How a small protein binder meets the edge strand of a DUF3168 domain

The surface covered by this binder is a strand on the target with a helix beside it. The target is a DUF3168 domain-containing protein from Aureimonas, and the binder is a minibinder of 76 residues. Every structure and binding effect described here was computed from predicted models; none was measured in a laboratory.

Target sequence: MTSYALALQKAVFDRLQGTIDGSPPVYDSVPIGALTPYVSFGPCDEADDDADCIRAVLIAQQIDVWTSEPGFVQSKRIAGAIRALLHRQIIPFEGATLTDLRVHAIRYLRDADGITSHAAIDLRASVEAE
Starting design of the binder: RYNIRYLRYLNMSEAELLRELQRLVEEVIPEQAAIDEEPDGKYKAVIRLKNGDVFERVFDSFREAERFLDEVLAGQ

Predicted starting complex, target first:
């Protein structure tokens, strides 16, 4: 069974790496002591959406943006760039057909310290195996 | 039963709401903001203040919702 979540993560990583202004690193696993700004992969949920003879999967992938400038400006700028690169875009996808890709929601959060800001991007993908 | 503050915001124009929210965020820091895609393809901008107050406004496009948040959260 091919992992569609892993294929999506690779496709998104390849799309975002080196393309965002300021070149924030994109991490699968955030290193100890990583400096902001950076982008990381958050929780991923995969659910069947089969119909008749078609194997299909719905994936919800959170993408996290972490920034340390006061306020929401930097995190909003980076999240907006990520949306522009992914929302309804056609991107290479290995092992299956990516039939839909969209940013469903973006949440902007301020940490209690008032310095660290977080944008959580709810990316949704539809994948057909055949 | 009415929440008087909520009813007031529902009747405001976008410009009036923007000015009111800009004033309010000077007094109470925004804790969260969001843009959610609605089932009808419109976009809901949401702002939550640290005191728990929540304000919502629906826009026809993501860019409009984003611009609204940019203007409310300017300097935040």
């Amino acid at each position: 069974m091919t992992s569609y979540a892993l294929a999506l993560q690779k496709a998104v990583f390849d799309r975002l790496q080196g393309t965002i202004d300021g070149s924030p690193p994109v991490y699968d696993s955030v290193p100890i002591g990583a400096l902001t700004p950076y982008v990381s992969f958050g929780p991923c949920d995969e659910a069947d959406d089969d119909a008749d003879c078609i194997r299909a999967v719905l994936i919800a992938q959170q993408i996290d943006v972490w920034t340390s400038e006061p306020g929401f400006v930097q995190s909003k700028r980076i999240a907006g760039a990520i949306r522009a690169l992914l929302h309804r875009q056609i991107i290479p996808f290995e092992g299956a057909t990516l039939t839909d890709l969209r940013v469903h929601a973006i949440r902007y959060l301020r940490d209690a310290d008032g310095i660290t800001s977080h944008a959580a991007i709810d990316l949704r993908a539809s994948v057909e195996a055949e | 039963r009415y929440n008087i503050r909520y009813l007031r915001y529902l009747n405001m124009s976008e410009a009036e709401l923007l000015r009111e929210l800009q004033r309010l965020v000077e007094e109470v820091i925004p804790e969260q903001a969001a843009i959610d895609e609605e089932p009808d393809g419109k976009y809901k901008a949401v702002i939550r203040l640290k005191n728990g107050d929540v304000f919502e406004r629906v826009f026809d496009s993501f860019r409009e919702a984003e611009r609204f948040l940019d203007e409310v959260l300017a300097g935040q």

On the target, the strand runs from Arg102 to Arg110 and the neighboring helical surface includes Phe72, Lys76 and Arg83. The binder's first strand, residues 31 to 37, lay along the target strand in the opposite direction, and backbone hydrogen bonds joined the two. The binder's third helix placed Phe62, Leu69, Asp70 and Leu73 over the target's helical surface and part of its strand.

Each mutant below was built from the best design so far, called the baseline, and compared with it. The baseline was at first the starting design.

1. The first mutant had tyrosine in place of Phe62 and arginine in place of Gln76. Phe62, on the binder's third helix, rested against target residues Arg83 and Ile106. Gln76, the binder's last residue, shared a backbone hydrogen bond with target Phe72. Predicted affinity for the target after these two changes was greatly reduced, and the baseline stayed as it was. The model gave no dependable placement for the mutant, so its new contacts are unknown. One possible reason is that tyrosine brought a polar hydroxyl group to a spot that had held a purely nonpolar ring, but the change at Gln76 may also have mattered.

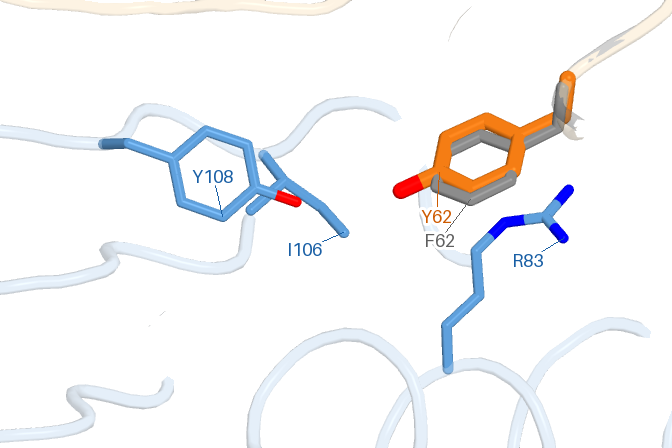
Close-up of tyrosine (orange) in place of Phe62 (gray), laid onto the earlier design's pose, with target residues Arg83, Ile106 and Tyr108 in blue. Only one of the repeated predictions is pictured each time, with dashes for its possible hydrogen bonds; only those that persist from model to model count as bonds in the text.

2. This mutant had glycine in place of Ile29 and, again, tyrosine in place of Phe62. Ile29, in the loop before the first strand, only grazed target Arg110, while Phe62 sat against Arg83 and Ile106. Put simply, the two changes were predicted to make this binder stick to the target far less tightly, so the baseline was kept. No trustworthy set of new contacts came out of the model. Glycine is the most flexible residue and may have loosened the loop, though tyrosine at position 62 was present in both mutants so far and could equally be involved.

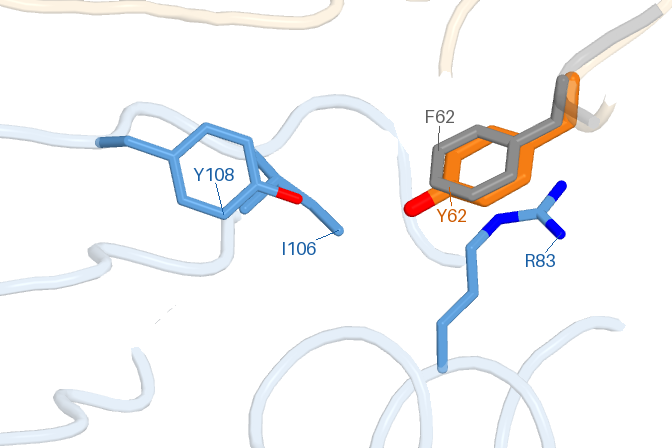
Close-up of tyrosine in place of Phe62, laid onto the earlier design's pose, with target residues Arg83, Ile106 and Tyr108.

3. Here threonine stood in place of Glu66 and lysine in place of Leu69, both on the third helix. Glu66 made only marginal contact with target Lys76 and Gly80, whereas Leu69 lay against target Tyr108. Versus the baseline, the Thr66 and Lys69 mutant was predicted to be much the weaker binder, and it was not carried forward. Where its side chains ended up could not be read reliably. Lysine probably suited the site poorly because it put a charge where a nonpolar side chain had met an aromatic ring.

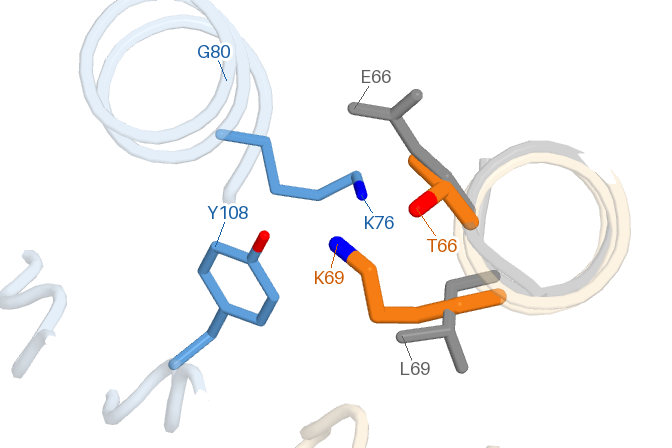
Close-up of lysine in place of Leu69 and threonine in place of Glu66, laid onto the earlier design's pose, with target residues Lys76, Gly80 and Tyr108.

4. The next mutant had serine in place of Asp70 and valine in place of Gln76. Asp70, on the third helix, formed a salt bridge with target Lys76, and Gln76 made its backbone hydrogen bond with Phe72. Logged: serine for Asp70, valine for Gln76. Predicted affinity for the target: much worsened, with the baseline unchanged. The modelled complex was too uncertain to show what replaced the old contacts. Serine has no charge with which to answer Lys76, which may account for part of the loss.

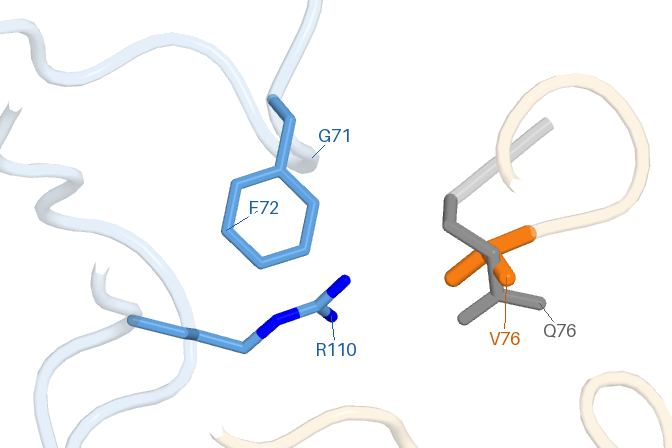
Close-up of valine in place of Gln76, laid onto the earlier design's pose, with target residues Gly71, Phe72 and Arg110.

5. Lysine was then placed at two positions, in place of Ala33 and in place of Leu73. Ala33, in the first strand, had a backbone hydrogen bond with target Tyr108 and also touched its side chain. Leu73, near the end of the third helix, covered target Phe72. The target and this double-lysine mutant were predicted to associate far less readily than the target and the baseline, which therefore stood. The model did not settle on a clear arrangement. Two long, charged side chains facing aromatic residues are a plausible cause, but the pair cannot be separated.

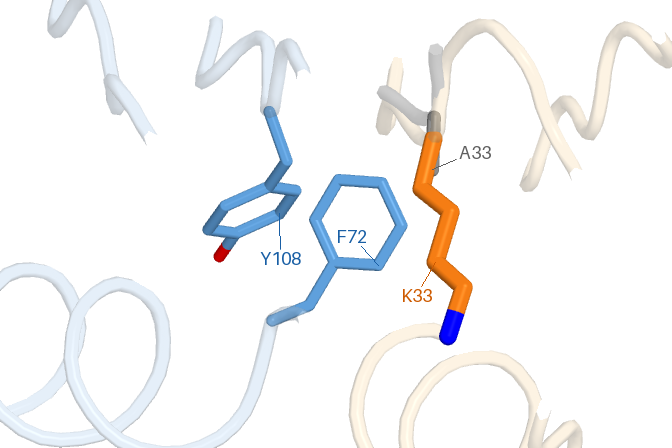
Close-up of lysine in place of Ala33, laid onto the earlier design's pose, with target residues Phe72 and Tyr108.

6. This mutant had tryptophan in place of Leu69 and tyrosine in place of Asp70. The leucine rested on target Tyr108, and the aspartate held its salt bridge with Lys76. Predicted affinity for the target after tryptophan at 69 and tyrosine at 70 was greatly reduced, and the baseline remained. Its new contacts could not be assigned. Tyrosine, like serine before it, lacks the negative charge that had faced Lys76; the much larger side chain at position 69 may have added to the trouble.

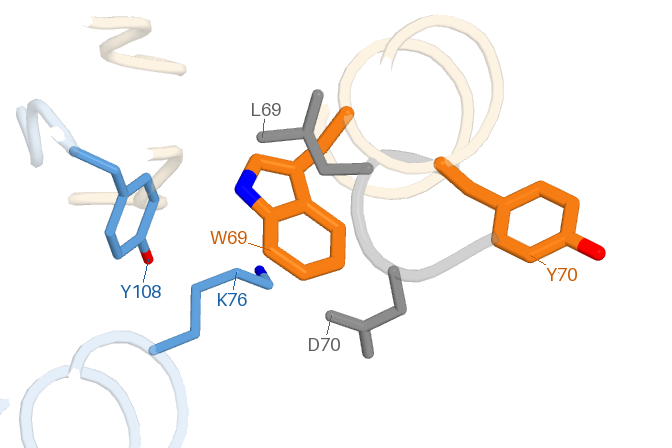
Close-up of tyrosine in place of Asp70 and tryptophan in place of Leu69, laid onto the earlier design's pose, with target residues Lys76 and Tyr108.

7. Glutamate now took the place of Ala34, and glycine that of Leu73. Ala34, in the first strand, sat against target Arg107, and Leu73 covered Phe72. Put simply, glutamate at 34 and glycine at 73 were predicted to make this binder stick to the target far less tightly, and the baseline was retained. No reliable contacts could be listed. Glutamate's charge is opposite to that of Arg107, so charge alone does not explain the result; the loss of leucine's nonpolar bulk near Phe72 is a likelier contributor.

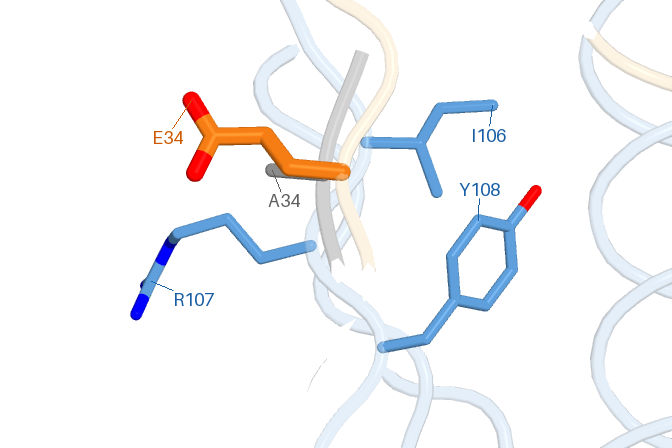
Close-up of glutamate in place of Ala34, with target residues Ile106, Arg107 and Tyr108.

8. The changes here were arginine in place of Glu31 and valine in place of Leu73. Glu31, at the start of the first strand, shared a backbone hydrogen bond with target Arg110. Leu73 again lay over Phe72. Versus the baseline, the Arg31 and Val73 mutant was predicted to be much the weaker binder, so nothing was carried forward. The model left its contacts unresolved. Arginine may have been repelled by the like charge of Arg110, although valine is also smaller than the leucine it replaced.

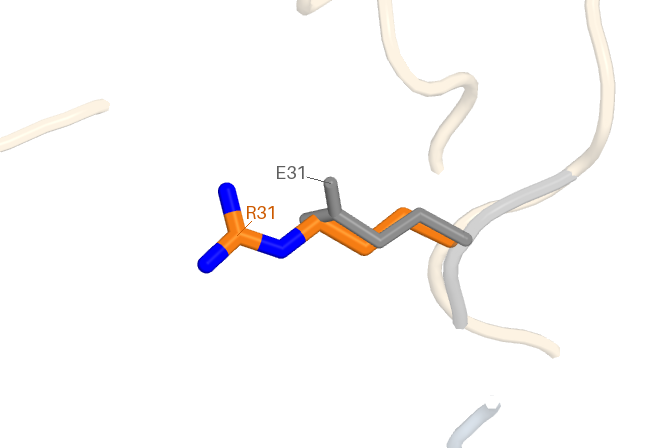
Close-up of arginine in place of Glu31, laid onto the earlier design's pose, with no target residue near enough to be drawn.

9. Methionine came in place of Phe62 and isoleucine in place of Gln76. Phe62 had its contacts with Arg83 and Ile106, and Gln76 its backbone bond with Phe72. Logged: methionine for Phe62, isoleucine for Gln76. Predicted affinity for the target: much worsened, and the baseline held. Again the mutant's placement was too doubtful to interpret. Methionine is nonpolar but has no aromatic ring, so the ring itself may matter at position 62, unless the change at 76 was responsible.

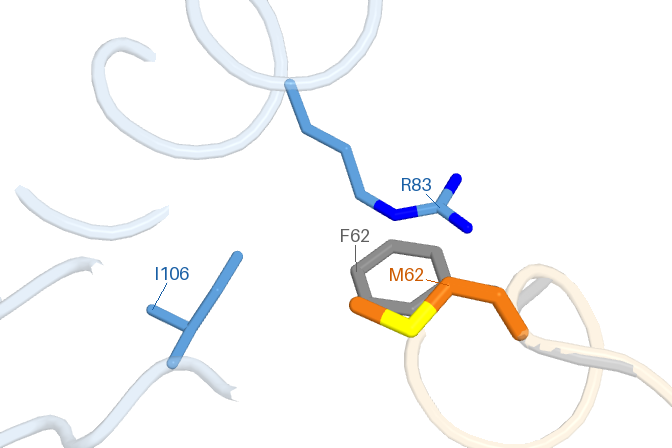
Close-up of methionine in place of Phe62, laid onto the earlier design's pose, with target residues Arg83 and Ile106.

10. Methionine replaced Glu37 and aspartate replaced Tyr43. Glu37, at the end of the first strand, had a backbone hydrogen bond with target His104, while Tyr43, in the second strand, made a hydrogen bond to Arg83. The target and the Met37 and Asp43 mutant were predicted to associate far less readily than the target and the baseline, which was kept. No settled interface emerged. Aspartate could in principle pair with Arg83, but it is much smaller than tyrosine and may not have filled the same space.

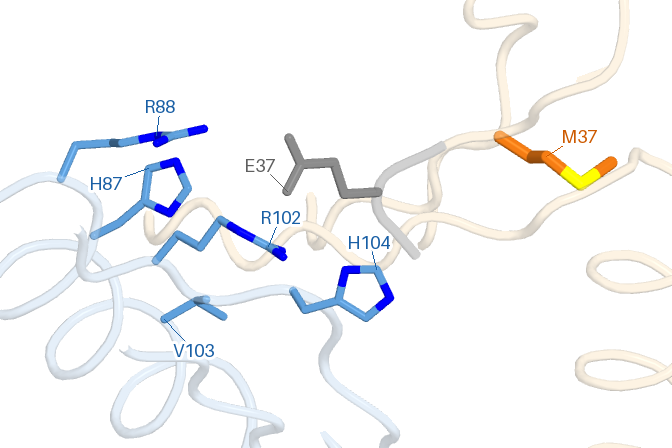
Close-up of methionine in place of Glu37, laid onto the earlier design's pose, with target residues His87, Arg88, Arg102, Val103 and His104.

11. Two aromatic residues were introduced, phenylalanine in place of Ile35 and tryptophan in place of Gln76. Ile35, in the middle of the first strand, shared a backbone hydrogen bond with target Ile106; Gln76 shared one with Phe72. Predicted affinity for the target after phenylalanine at 35 and tryptophan at 76 was greatly reduced, leaving the baseline in place. The new contacts could not be determined. Both newcomers are bulkier than the residues they replaced, and crowding is one possible explanation.

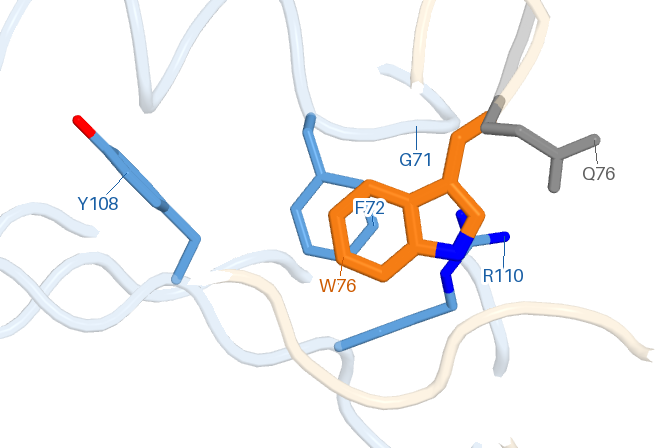
Close-up of tryptophan in place of Gln76, laid onto the earlier design's pose, with target residues Gly71, Phe72, Tyr108 and Arg110.

12. Histidine took the place of Ile29 and serine that of Leu73. Ile29 only skimmed Arg110, but Leu73 lay squarely among the contacts, against Phe72. Put simply, histidine at 29 and serine at 73 were predicted to make this binder stick to the target far less tightly, and the baseline did not move. The model offered no firm view of the altered interface. Serine is small and polar, a probable handicap beside an aromatic target residue.

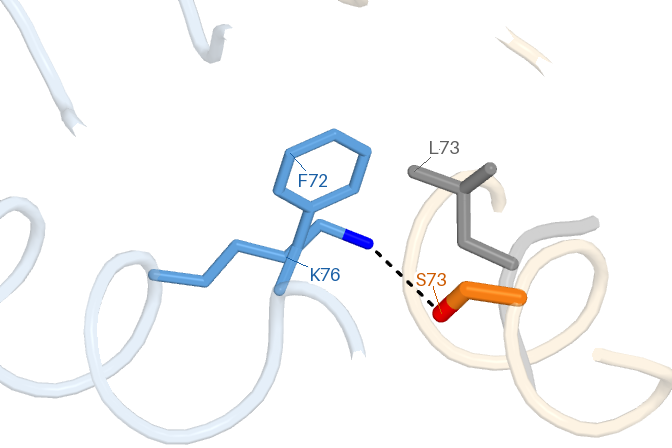
Close-up of serine in place of Leu73, with target residues Phe72 and Lys76.

13. Tyrosine was placed at two sites, in place of Glu37 and in place of Leu69. Glu37 contributed its backbone bond with His104, and Leu69 its contact with Tyr108. Versus the baseline, the double-tyrosine mutant was predicted to be much the weaker binder, so the starting design was still the baseline. Its contacts remained undefined. Tyrosine is larger and more polar than leucine, which may have disturbed the fit at position 69; the share due to position 37 is unknown.

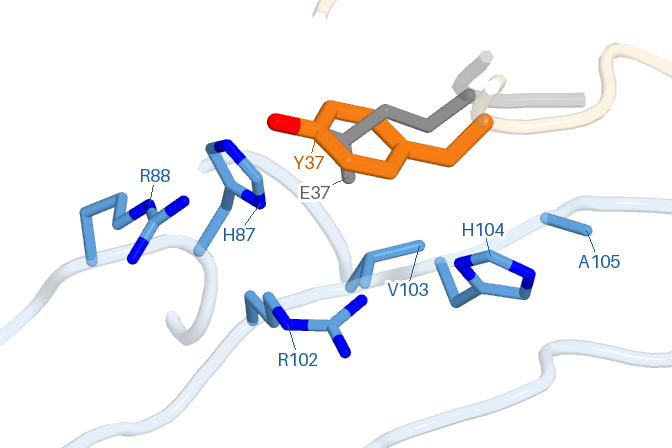
Close-up of tyrosine in place of Glu37, laid onto the earlier design's pose, with target residues His87, Arg88, Arg102, Val103, His104 and Ala105.

14. Isoleucine stood in place of Asp36 and glutamate in place of Arg48. Asp36, in the first strand, made only slight contact with target His104 and Ala105, and Arg48, in the second strand, had no lasting contact with the target. Logged: isoleucine for Asp36, glutamate for Arg48. Predicted affinity for the target: improved, and this mutant became the new baseline. Ile36 now rested against Ala105, while Ala33 no longer touched the Tyr108 side chain. A nonpolar side chain probably suits Ala105 better than a charged one, though the part played by Glu48 was not isolated.

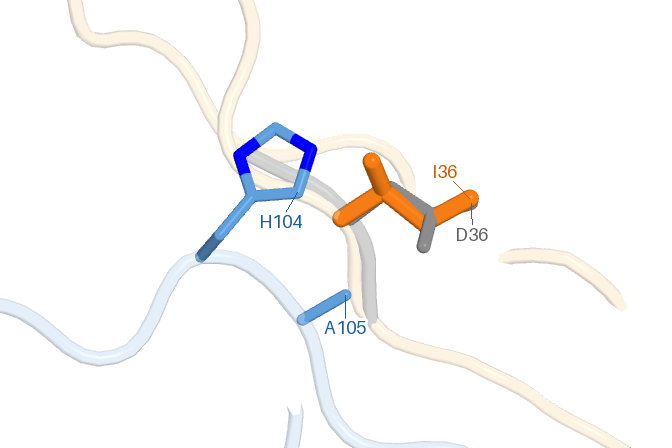
Close-up of isoleucine in place of Asp36, with target residues His104 and Ala105.

15. Built on that baseline, this mutant had leucine in place of Glu37 and aspartate in place of Glu66. Glu37 now formed salt bridges with target Arg88 and Arg102 besides its backbone bond with His104, and Glu66 touched Lys76 only lightly. The target and the Leu37 and Asp66 mutant were predicted to associate more readily than the target and the baseline, so both changes were carried forward. Leu37 kept the backbone bond and lay against His104, Asp66 gained a salt bridge with Lys76, and Gln76 lost its backbone bond with Phe72. The new charge pairing at Lys76 may have helped offset the lost salt bridges, but the two changes were not tested apart.

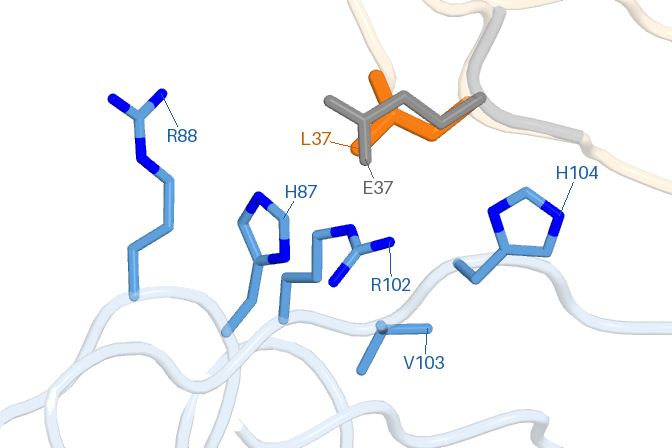
Close-up of leucine in place of Glu37, with target residues His87, Arg88, Arg102, Val103 and His104.

16. The last mutant had glutamate in place of Ile29 and threonine in place of Ser61. Both positions lie in loops, and neither had a lasting contact with the target in the current baseline. Predicted affinity for the target after glutamate at 29 and threonine at 61 was improved, and the mutant became the baseline. The new residues still did not touch the target. Instead, the unchanged Pro30 and Gln76 both came to rest on Phe72. The contacts do not show how the changes brought this about.

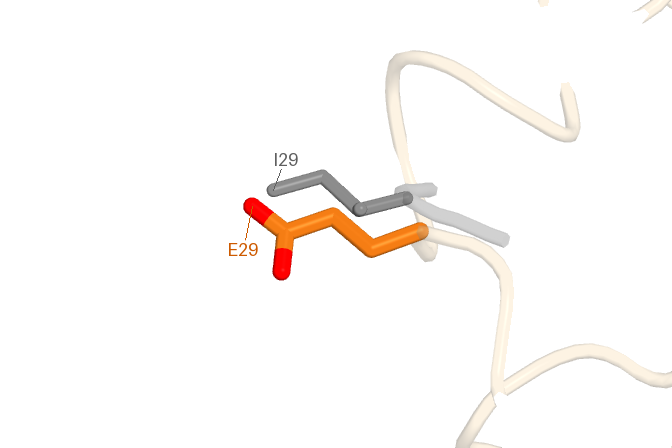
Close-up of glutamate in place of Ile29, with no target residue near enough to be drawn.

The best design overall was this last mutant, which carried Glu29, Ile36, Leu37, Glu48, Thr61 and Asp66. It was predicted to bind far more strongly than the starting design.

Final design of the binder: RYNIRYLRYLNMSEAELLRELQRLVEEVEPEQAAIILEPDGKYKAVIELKNGDVFERVFDTFREADRFLDEVLAGQ

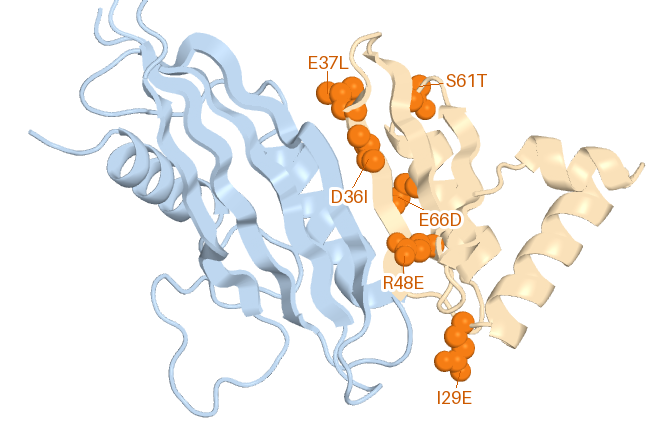
The whole final complex, with the target in pale blue, the binder in pale orange, and the side chains that differ from the start as orange spheres.

What the predictions favor for this target is a binder strand paired with the target strand, backed by a helix that is nonpolar in some places and negatively charged in others. In the final model, binder residues 33, 35 and 37 held backbone bonds with target Tyr108, Ile106 and His104. Small or nonpolar side chains served this strand: alanine at 33 and 34, isoleucine at 35 and 36, leucine at 37. Position 37 calls for caution, since methionine and tyrosine there appeared only in weaker mutants, each with a second change.

On the helix, the predictions favor phenylalanine at 62, near Arg83 and Ile106, and leucine at 69 and 73, near Tyr108 and Phe72. Aspartate at 66 and 70 suits Lys76, and tyrosine at 43 keeps its hydrogen bond to Arg83. Glutamine at 76 is best left alone, as all four replacements tried there came in mutants predicted to be far weaker.

The changes to avoid are charged, polar or poorly sized side chains at 69 and 73, the loss of negative charge at 70, and lysine at 33. Each of these was tried only alongside another change, so they are cautions rather than proven rules. Loop positions such as 29 also deserve attention: glycine and histidine there accompanied weaker predictions and glutamate a stronger one, without any lasting contact to explain the difference.